Client: The target is a nucleotidyltransferase domain-containing protein from Eubacteriales.

Target sequence: MEFDEVILLEKIIEYIKQKYNPLSIILYGSYANGTNNLNSDFDALVISYDHEQFHDTSFVNDIQLDVFVYPASYFDGEFDCNNLY

Starting minibinder: QSAREVIRALAAAIAAAVSSDEKARDVQLIVYIVPPPEPEEEGEEPDLYLEVYVTLTDPGGEVLARARFRIKIRDATPEELEELAANIVALADQ

Backbone model:
């Protein structure tokens, strides 16, 4: 992972921490294994203490997010794991 | 089953486990699910593994623990993924 990519990853993680108050951030896809390129989406599943279900497709530092946010309480009930992301 | 399907199932299992663990709600669990590399040659392929890197932090961002886990994709039944997820989240219980 290039130094610039580490800084970008840290900035996106900080954005998620600030916006969603997560208990867990689960990264998968190209940013998780360092094979990302200029056109790669940032793929993550975010479990939040208090934020309602949301699909964040914003641009953050010129990176397209594809982040699925769920409240922890979502998993207290019946859910379909095939549709989480 | 494919690596992508196993990654999806593992991520869901971790999400469910972290959500139900009381001690996990006092920390932050950052998980990187790393797929196997592409094979370099056609033919017989080695067993493929997922590598899972976990960093546990307190609310202030101080690292409490780091761990690495592996699971063979061929062996990744729902039961095995649930067990792996429980082991990952158990880092928060220490």
């Amino acid at each position: 992972m290039e130094f610039d990519e580490v800084i970008l990853l840290e900035k996106i993680i900080e954005y998620i921490k600030q916006k969603y108050n997560p208990l867990s951030i689960i990264l998968y896809g190209s940013y998780a294994n360092g094979t990302n390129n200029l056109n790669s989406d940032f793929d993550a599943l975010v479990i939040s203490y208090d934020h309602e279900q949301f699909h964040d497709t914003s641009f953050v530092n010129d990176i397209q997010l594809d982040v699925f946010v769920y409240p922890a309480s979502y998993f207290d009930g019946e859910f379909d794991c095939n549709n989480l992301y | 089953q494919s690596a992508r399907e196993v990654i999806r199932a593992l991520a869901a299992a971790i999400a469910a486990a972290v959500s139900s663990d009381e001690k996990a709600r006092d920390v932050q669990l950052i998980v990187y699910i790393v797929p196997p590399p592409e094979p370099e040659e056609e033919g017989e392929e080695p067993d493929l593994y997922l590598e899972v890197y976990v960093t546990l932090t307190d609310p202030g961002g101080e690292v409490l623990a780091r761990a690495r886990f592996r699971i063979k994709i061929r062996d990744a039944t729902p039961e095995e993924l649930e067990e792996l997820a429980a082991n990952i989240v158990a880092l928060a219980d220490q």

Consultant: All structures and binding effects here are computed, not measured.

Client: The first trial is Ala15Val, in the binder's first helix, where alanine rests against target Ile47 and Phe75. Could it weaken the interaction?

Consultant: Yes, it likely weakens it greatly, and no reliable complex emerges. Branched valine may be too bulky for this close fit. The starting design remains the template.

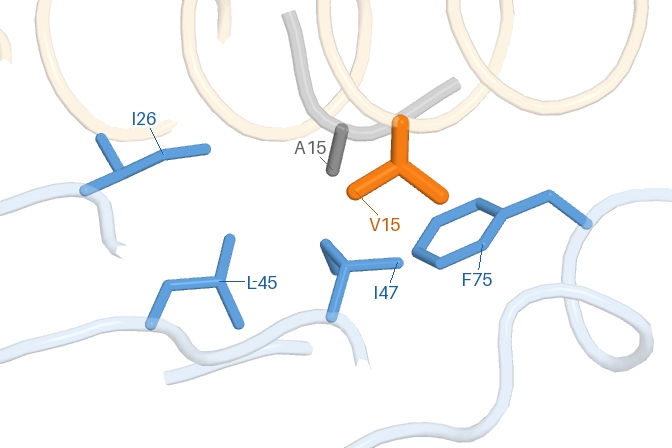
Ala15Val on the template's pose near target Ile47 and Phe75, with the old side chain gray, the new one orange and target residues blue. In every panel, a dashed line is a polar contact in that particular model; some don't hold up in repeat predictions, and the text doesn't count them.

Client: Ile30, in the binder's first strand, grazes target Lys17, Ile25 and Leu27. How would binding shift with Ile30Leu?

Consultant: It would likely weaken. Leucine meets target Ile13 and Ile25, but binder Arg8 loses two hydrogen bonds. Isoleucine, branched near the backbone, may suit the strand better.

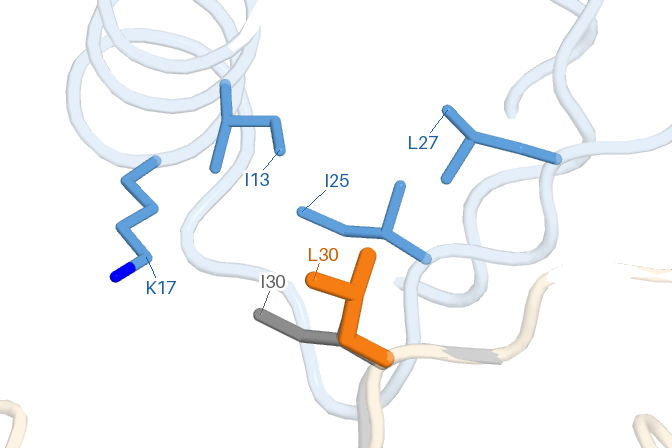
Ile30Leu among target Ile13, Lys17, Ile25 and Leu27.

Client: I'm considering ordering Ala11Leu, where the helix touches target Tyr85. Better or worse than the template?

Consultant: Much worse, by prediction, with no credible binding arrangement. The helix probably lies too close to the target to admit leucine.

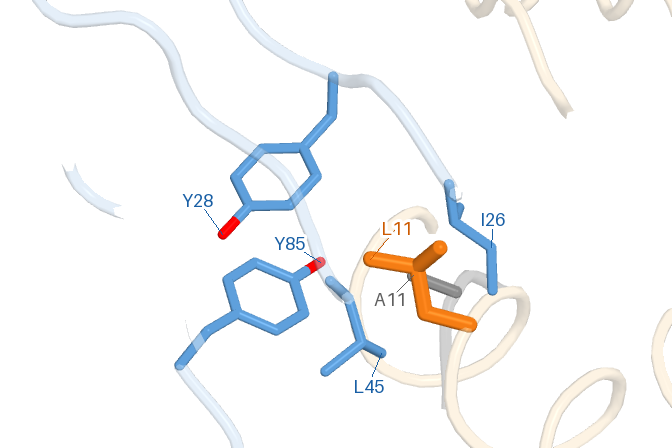
Ala11Leu on the template's pose, near target Leu45 and Tyr85.

Client: The strand's Tyr32 lies against target Leu9 and Leu27. Could Tyr32Gln weaken binding?

Consultant: Unlikely; it should stay similar. Glutamine keeps only the Leu27 contact, so the ring seems dispensable. The template is unchanged.

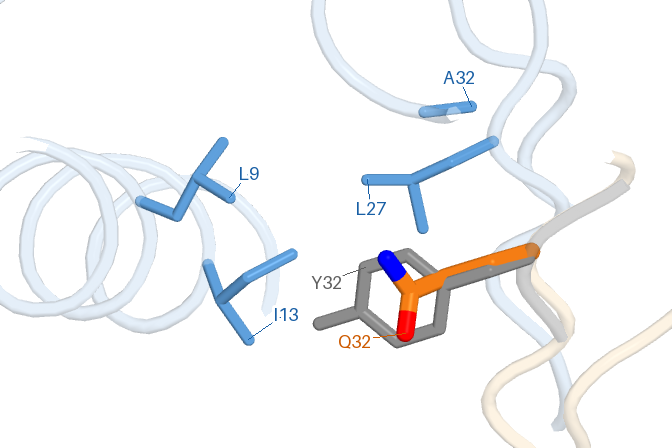
Tyr32Gln beside target Leu9 and Leu27.

Client: Helix residue Arg8 leans on target Tyr85 and hydrogen-bonds to it and to the target's Asn82 backbone. What would Arg8Trp do?

Consultant: Binding would likely weaken. Tryptophan touches target Tyr28, Leu45, Phe68, Leu84 and Tyr85, but the hydrogen bonds vanish. Extra nonpolar contact apparently cannot replace them.

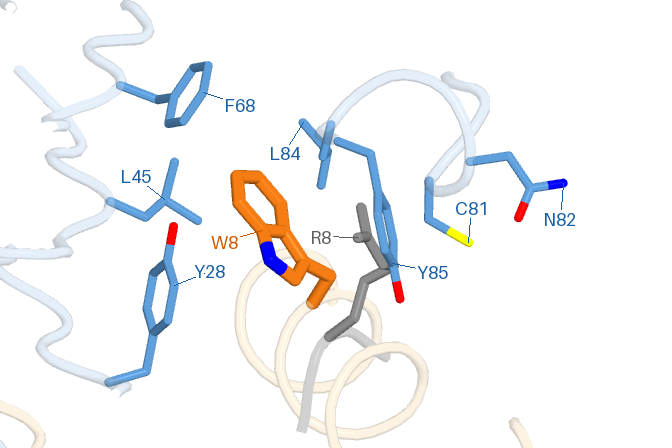
Arg8Trp near target Tyr28, Leu45, Phe68, Leu84 and Tyr85.

Client: Is Arg8Gln with Leu29Phe and Ile33Val a better order? Binder Leu29 pairs backbones with target Leu23 and Ile25, while Ile33 pairs with target Leu27 and touches target Ile26.

Consultant: No, predicted binding drops, and the binder shifts. The pairing survives and phenylalanine meets target Ser24, but glutamine loses arginine's hydrogen bonds and valine leaves Ile26. Either loss could contribute.

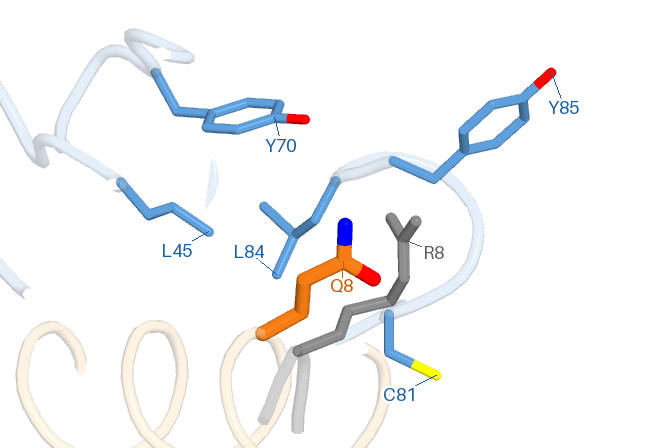
Arg8Gln near target Leu45 and Leu84, with the old binder laid onto the new pose.

Client: Back to the alanine beside target Tyr85: could Ala11Phe weaken binding?

Consultant: Yes, probably severely; no dependable complex forms. As with leucine, lack of room is the likely cause.

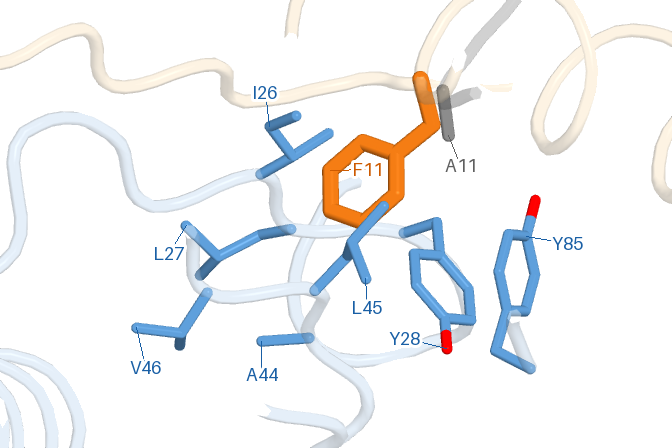
Ala11Phe on the template's pose, near target Tyr28, Leu45 and Tyr85.

Client: How would binding shift with Ile14Val, Tyr32Glu and Ile33His? Both isoleucines touch target Ile26, and the tyrosine touches target Leu9 and Leu27.

Consultant: It would likely weaken sharply, leaving no trustworthy pose. Less cover for Ile26 and more polarity against a nonpolar surface could both hurt, but the mutations cannot be separated.

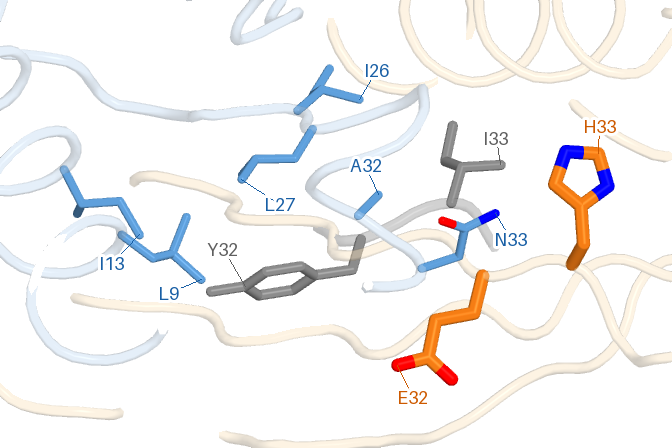
Tyr32Glu and Ile33His on the template's pose, near target Leu9, Ile26 and Leu27.

Client: Should I order Arg8Tyr, Leu29Trp and Val34Asn together? The arginine bonds to target Asn82 and Tyr85, the leucine pairs with the target's strand, and the valine touches target Asn33.

Consultant: Predicted binding is far worse, with no convincing complex. Losing arginine or crowding the interface with rings might explain it.

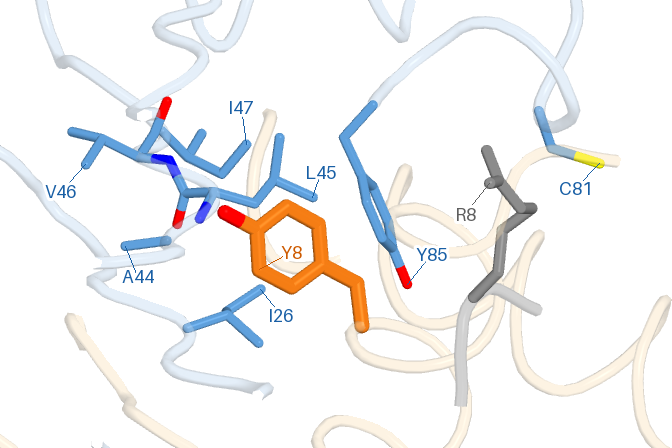
Arg8Tyr on the template's pose, near target Leu45, Cys81 and Tyr85.

Client: Could Arg8Glu, Ala24Gly and Val34Ala weaken binding? Arg8 and Val34 start with those same contacts, and binder Ala24, in a loop, brushes target Leu23 and Tyr49.

Consultant: Yes, they likely do. Glutamate hydrogen-bonds to target Tyr85 but not Asn82, glycine only brushes Tyr49, and alanine still reaches Asn33. The charge reversal is one suspect, though untested alone.

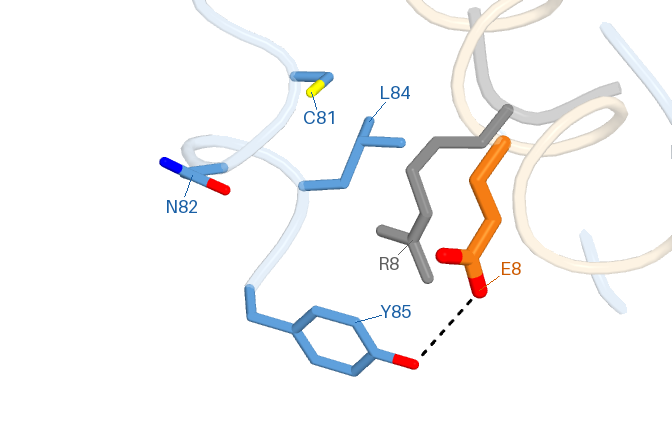
Arg8Glu near target Asn82 and Tyr85.

Client: Pro59 sits in a binder loop without lasting target contact. How would Pro59Arg shift binding?

Consultant: It would probably strengthen, so this becomes the template. Arginine finds no stable partner either, and binder Arg8 loses its bond to target Asn82, so the contacts don't explain the gain.

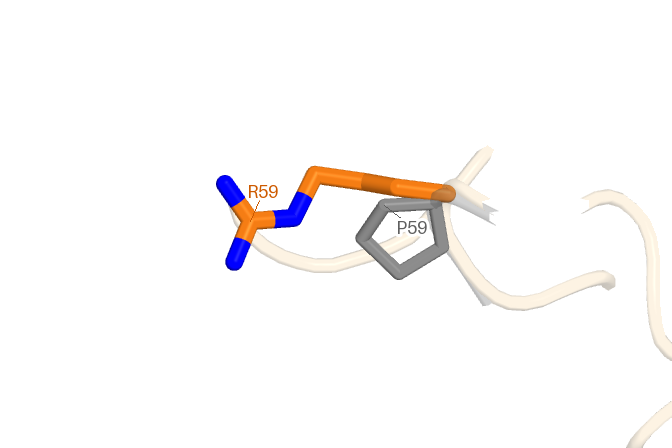
Pro59Arg, with no target residue close enough to draw.

Client: Is Ala24Gly alone worth ordering on this template? The alanine just skims target Leu23.

Consultant: No, predicted binding falls steeply. Glycine loses that contact, binder Ala16 leaves target Phe79, and binder Gln28 loses its hydrogen bond to target Pro22. Flexible glycine may loosen the loop that aligns helix and strand.

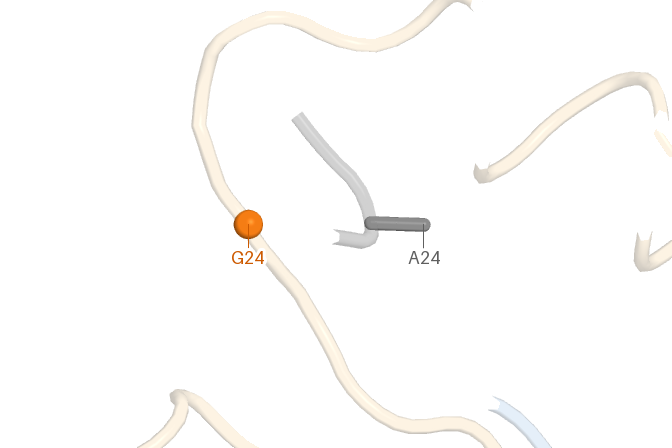
Ala24Gly, with no target residue close enough to draw.

Client: Could Ile14Trp, Leu29Val and Ile33Gly weaken binding? Both isoleucines cover target Ile26, and residues 29 and 33 pair with the target's strand.

Consultant: Yes, probably drastically; the model settles on no clear complex. Tryptophan could crowd the helix and glycine could destabilize the strand, though neither is tested alone.

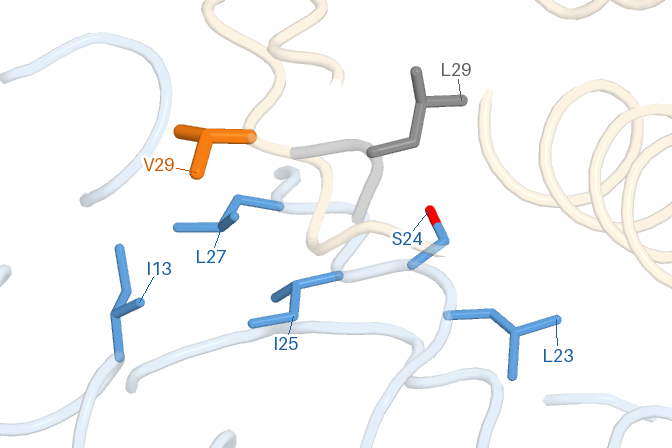
Leu29Val on the template's pose, near target Leu23, Ser24 and Ile25.

Client: What about Ile7Tyr, Tyr32Trp and Val34Met? Ile7 touches target Tyr28, Tyr32 touches target Leu9, Leu27 and Ala32, and Val34 touches target Asn33.

Consultant: Binding would probably not shift, and the template stays. Those contacts persist, tryptophan adds target Met1 and Ile13, and methionine adds target Ala32. These positions seem to accept bulk without rewarding it.

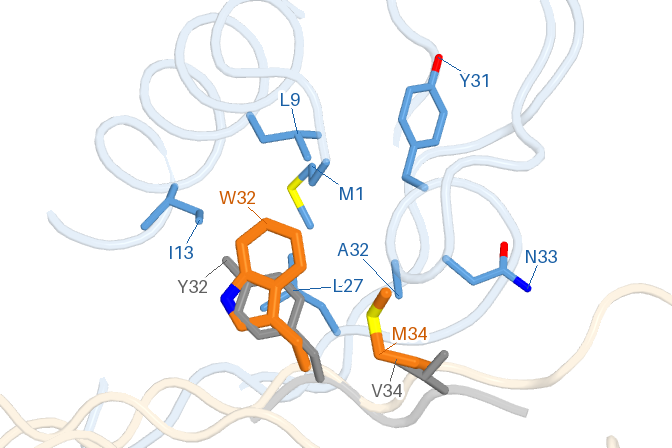
Tyr32Trp and Val34Met near target Met1, Leu9, Ile13, Ala32 and Asn33.

Client: Binder Ile30 now rests on target Ile25. Would Ile30Tyr be a better or worse order?

Consultant: Far worse, by prediction. Tyrosine keeps Ile25 and hydrogen-bonds to target Lys17, but the helix loses contacts with target Ile47 and Cys81 while gaining others. As with leucine, a change here seems to disturb the fit elsewhere.

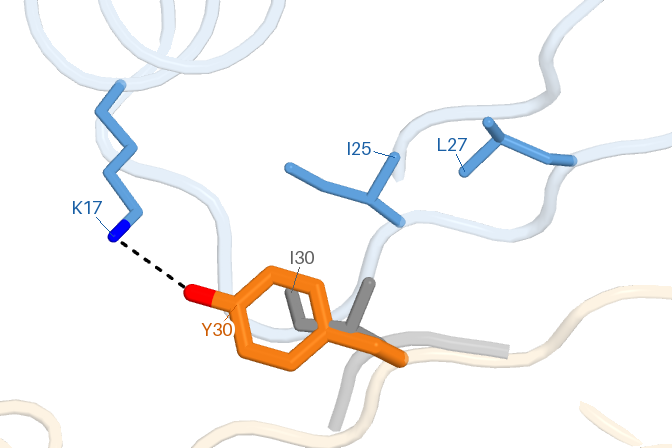
Ile30Tyr beside target Lys17, Ile25 and Leu27.

Client: Could Ala15Val weaken binding on this template? The alanine still meets target Ile47 and Phe75.

Consultant: Yes, it likely weakens it greatly. Valine keeps both and adds target Phe79, but binder Ser19 leaves target Ala72. The extra bulk may prop the helix away.

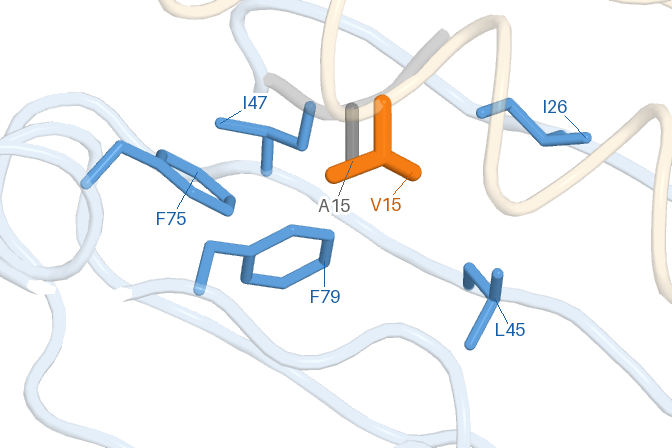
Ala15Val among target Ile47, Phe75 and Phe79.

Client: Glu22, near the end of that helix, has no persistent target contact. What would Glu22Leu do?

Consultant: It would probably strengthen binding, and it joins the template. Leucine lightly touches target Leu23 and Tyr49, and binder Lys23 now reaches target Ala72. An uncharged side chain may sit more comfortably beside this largely nonpolar patch.

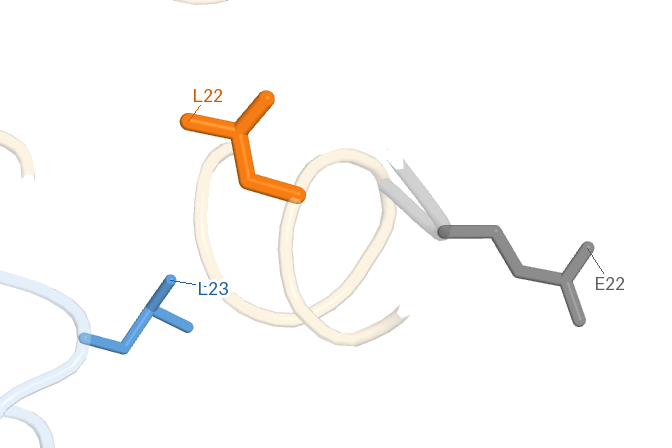
Glu22Leu near target Leu23, with the old binder laid onto the new pose.

Client: Should I order Arg4Tyr, Ile7Gln and Leu29Ile together? Arg4 has no regular partner, Ile7 touches target Tyr28, and Leu29 makes backbone bonds to target Leu23, Ser24 and Ile25.

Consultant: Predicted binding improves, making this the template. Tyrosine lies against target Tyr28 and hydrogen-bonds to target Asp43. Glutamine keeps Tyr28 and bonds to the target's Gly29 backbone. Isoleucine retains the pairing and trades the Ser24 bond for packing. Binder Arg8 gains a hydrogen bond to Tyr28 and a salt bridge with target Asp66. This polar network plausibly helps, but no single mutation can take the credit.

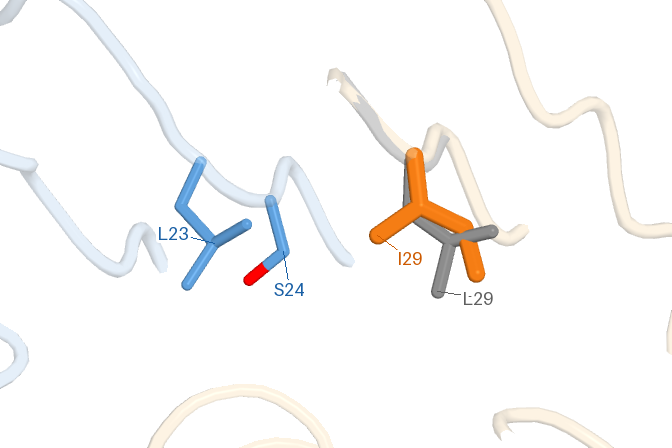
Leu29Ile beside target Leu23 and Ser24.

Client: Could Ile29Lys, Tyr32Phe and Arg59Ile weaken binding? Ile29 pairs with the target's strand and touches its Ser24, and Tyr32 touches target Leu9 and Leu27. Arg59 now hydrogen-bonds to target Asn21 and leans on target Tyr49.

Consultant: Yes, probably by a lot. Lysine keeps the pairing and phenylalanine keeps both leucines, but isoleucine loses arginine's contacts, and binder Arg8 loses its bonds to target Tyr28 and Asp66. Those losses may matter, though the responsible mutation is unclear.

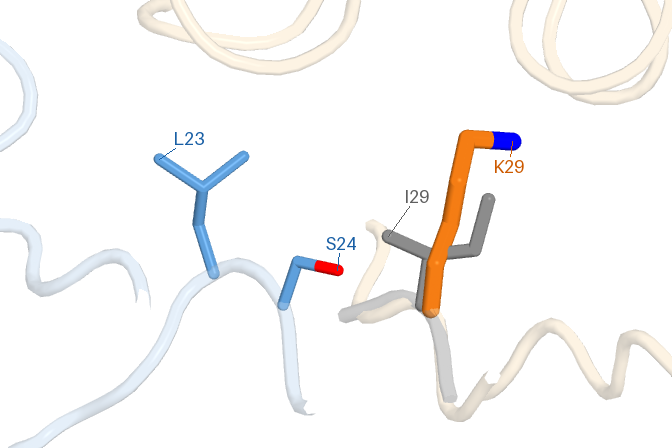
Ile29Lys beside target Leu23 and Ser24.

Client: Which design is best overall?

Consultant: The template carrying Arg4Tyr, Ile7Gln, Glu22Leu, Leu29Ile and Pro59Arg. It is predicted to bind far better than the start, with a confidently modelled interface.

Final sequence: QSAYEVQRALAAAIAAAVSSDLKARDVQIIVYIVPPPEPEEEGEEPDLYLEVYVTLTDRGGEVLARARFRIKIRDATPEELEELAANIVALADQ

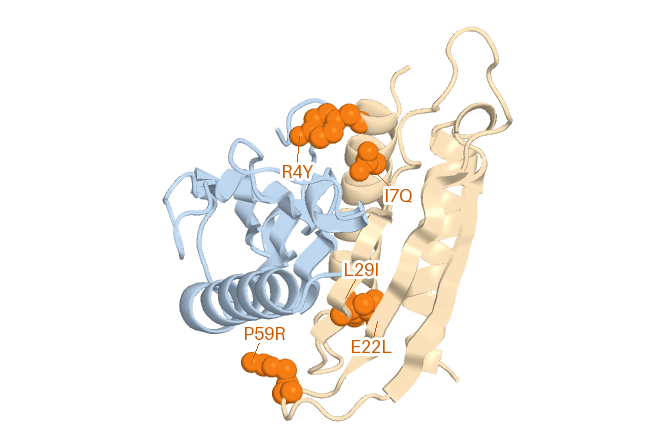
The final complex, with the target pale blue, the binder pale orange and the changed side chains as orange spheres.

Client: So what does this target want from a binder?

Consultant: The predictions favor a strand and a closely fitting helix. Binder residues 29, 31 and 33 pair with the target's backbone at Leu23, Ile25 and Leu27. Isoleucine is preferred at 30, and binder Ile14, Val31 and Ile33 cover target Ile26.

Along the helix, they favor small alanines at 11 and 15, facing target Leu45, Ile47 and Phe75. Arginine suits 8, reaching target Tyr28, Asp66 and Tyr85, with hydrogen-bonding Tyr4 and Gln7 nearby, although those two are supported only together with Ile29. Leucine at 22 and arginine at 59 each improve predicted binding, while 32 tolerates variety.

Avoid bulk at 11 and 15, glycine at 24, leucine or tyrosine at 30, and replacing Arg8. Additional contacts do not reliably improve predicted binding, particularly when they disturb the existing fit.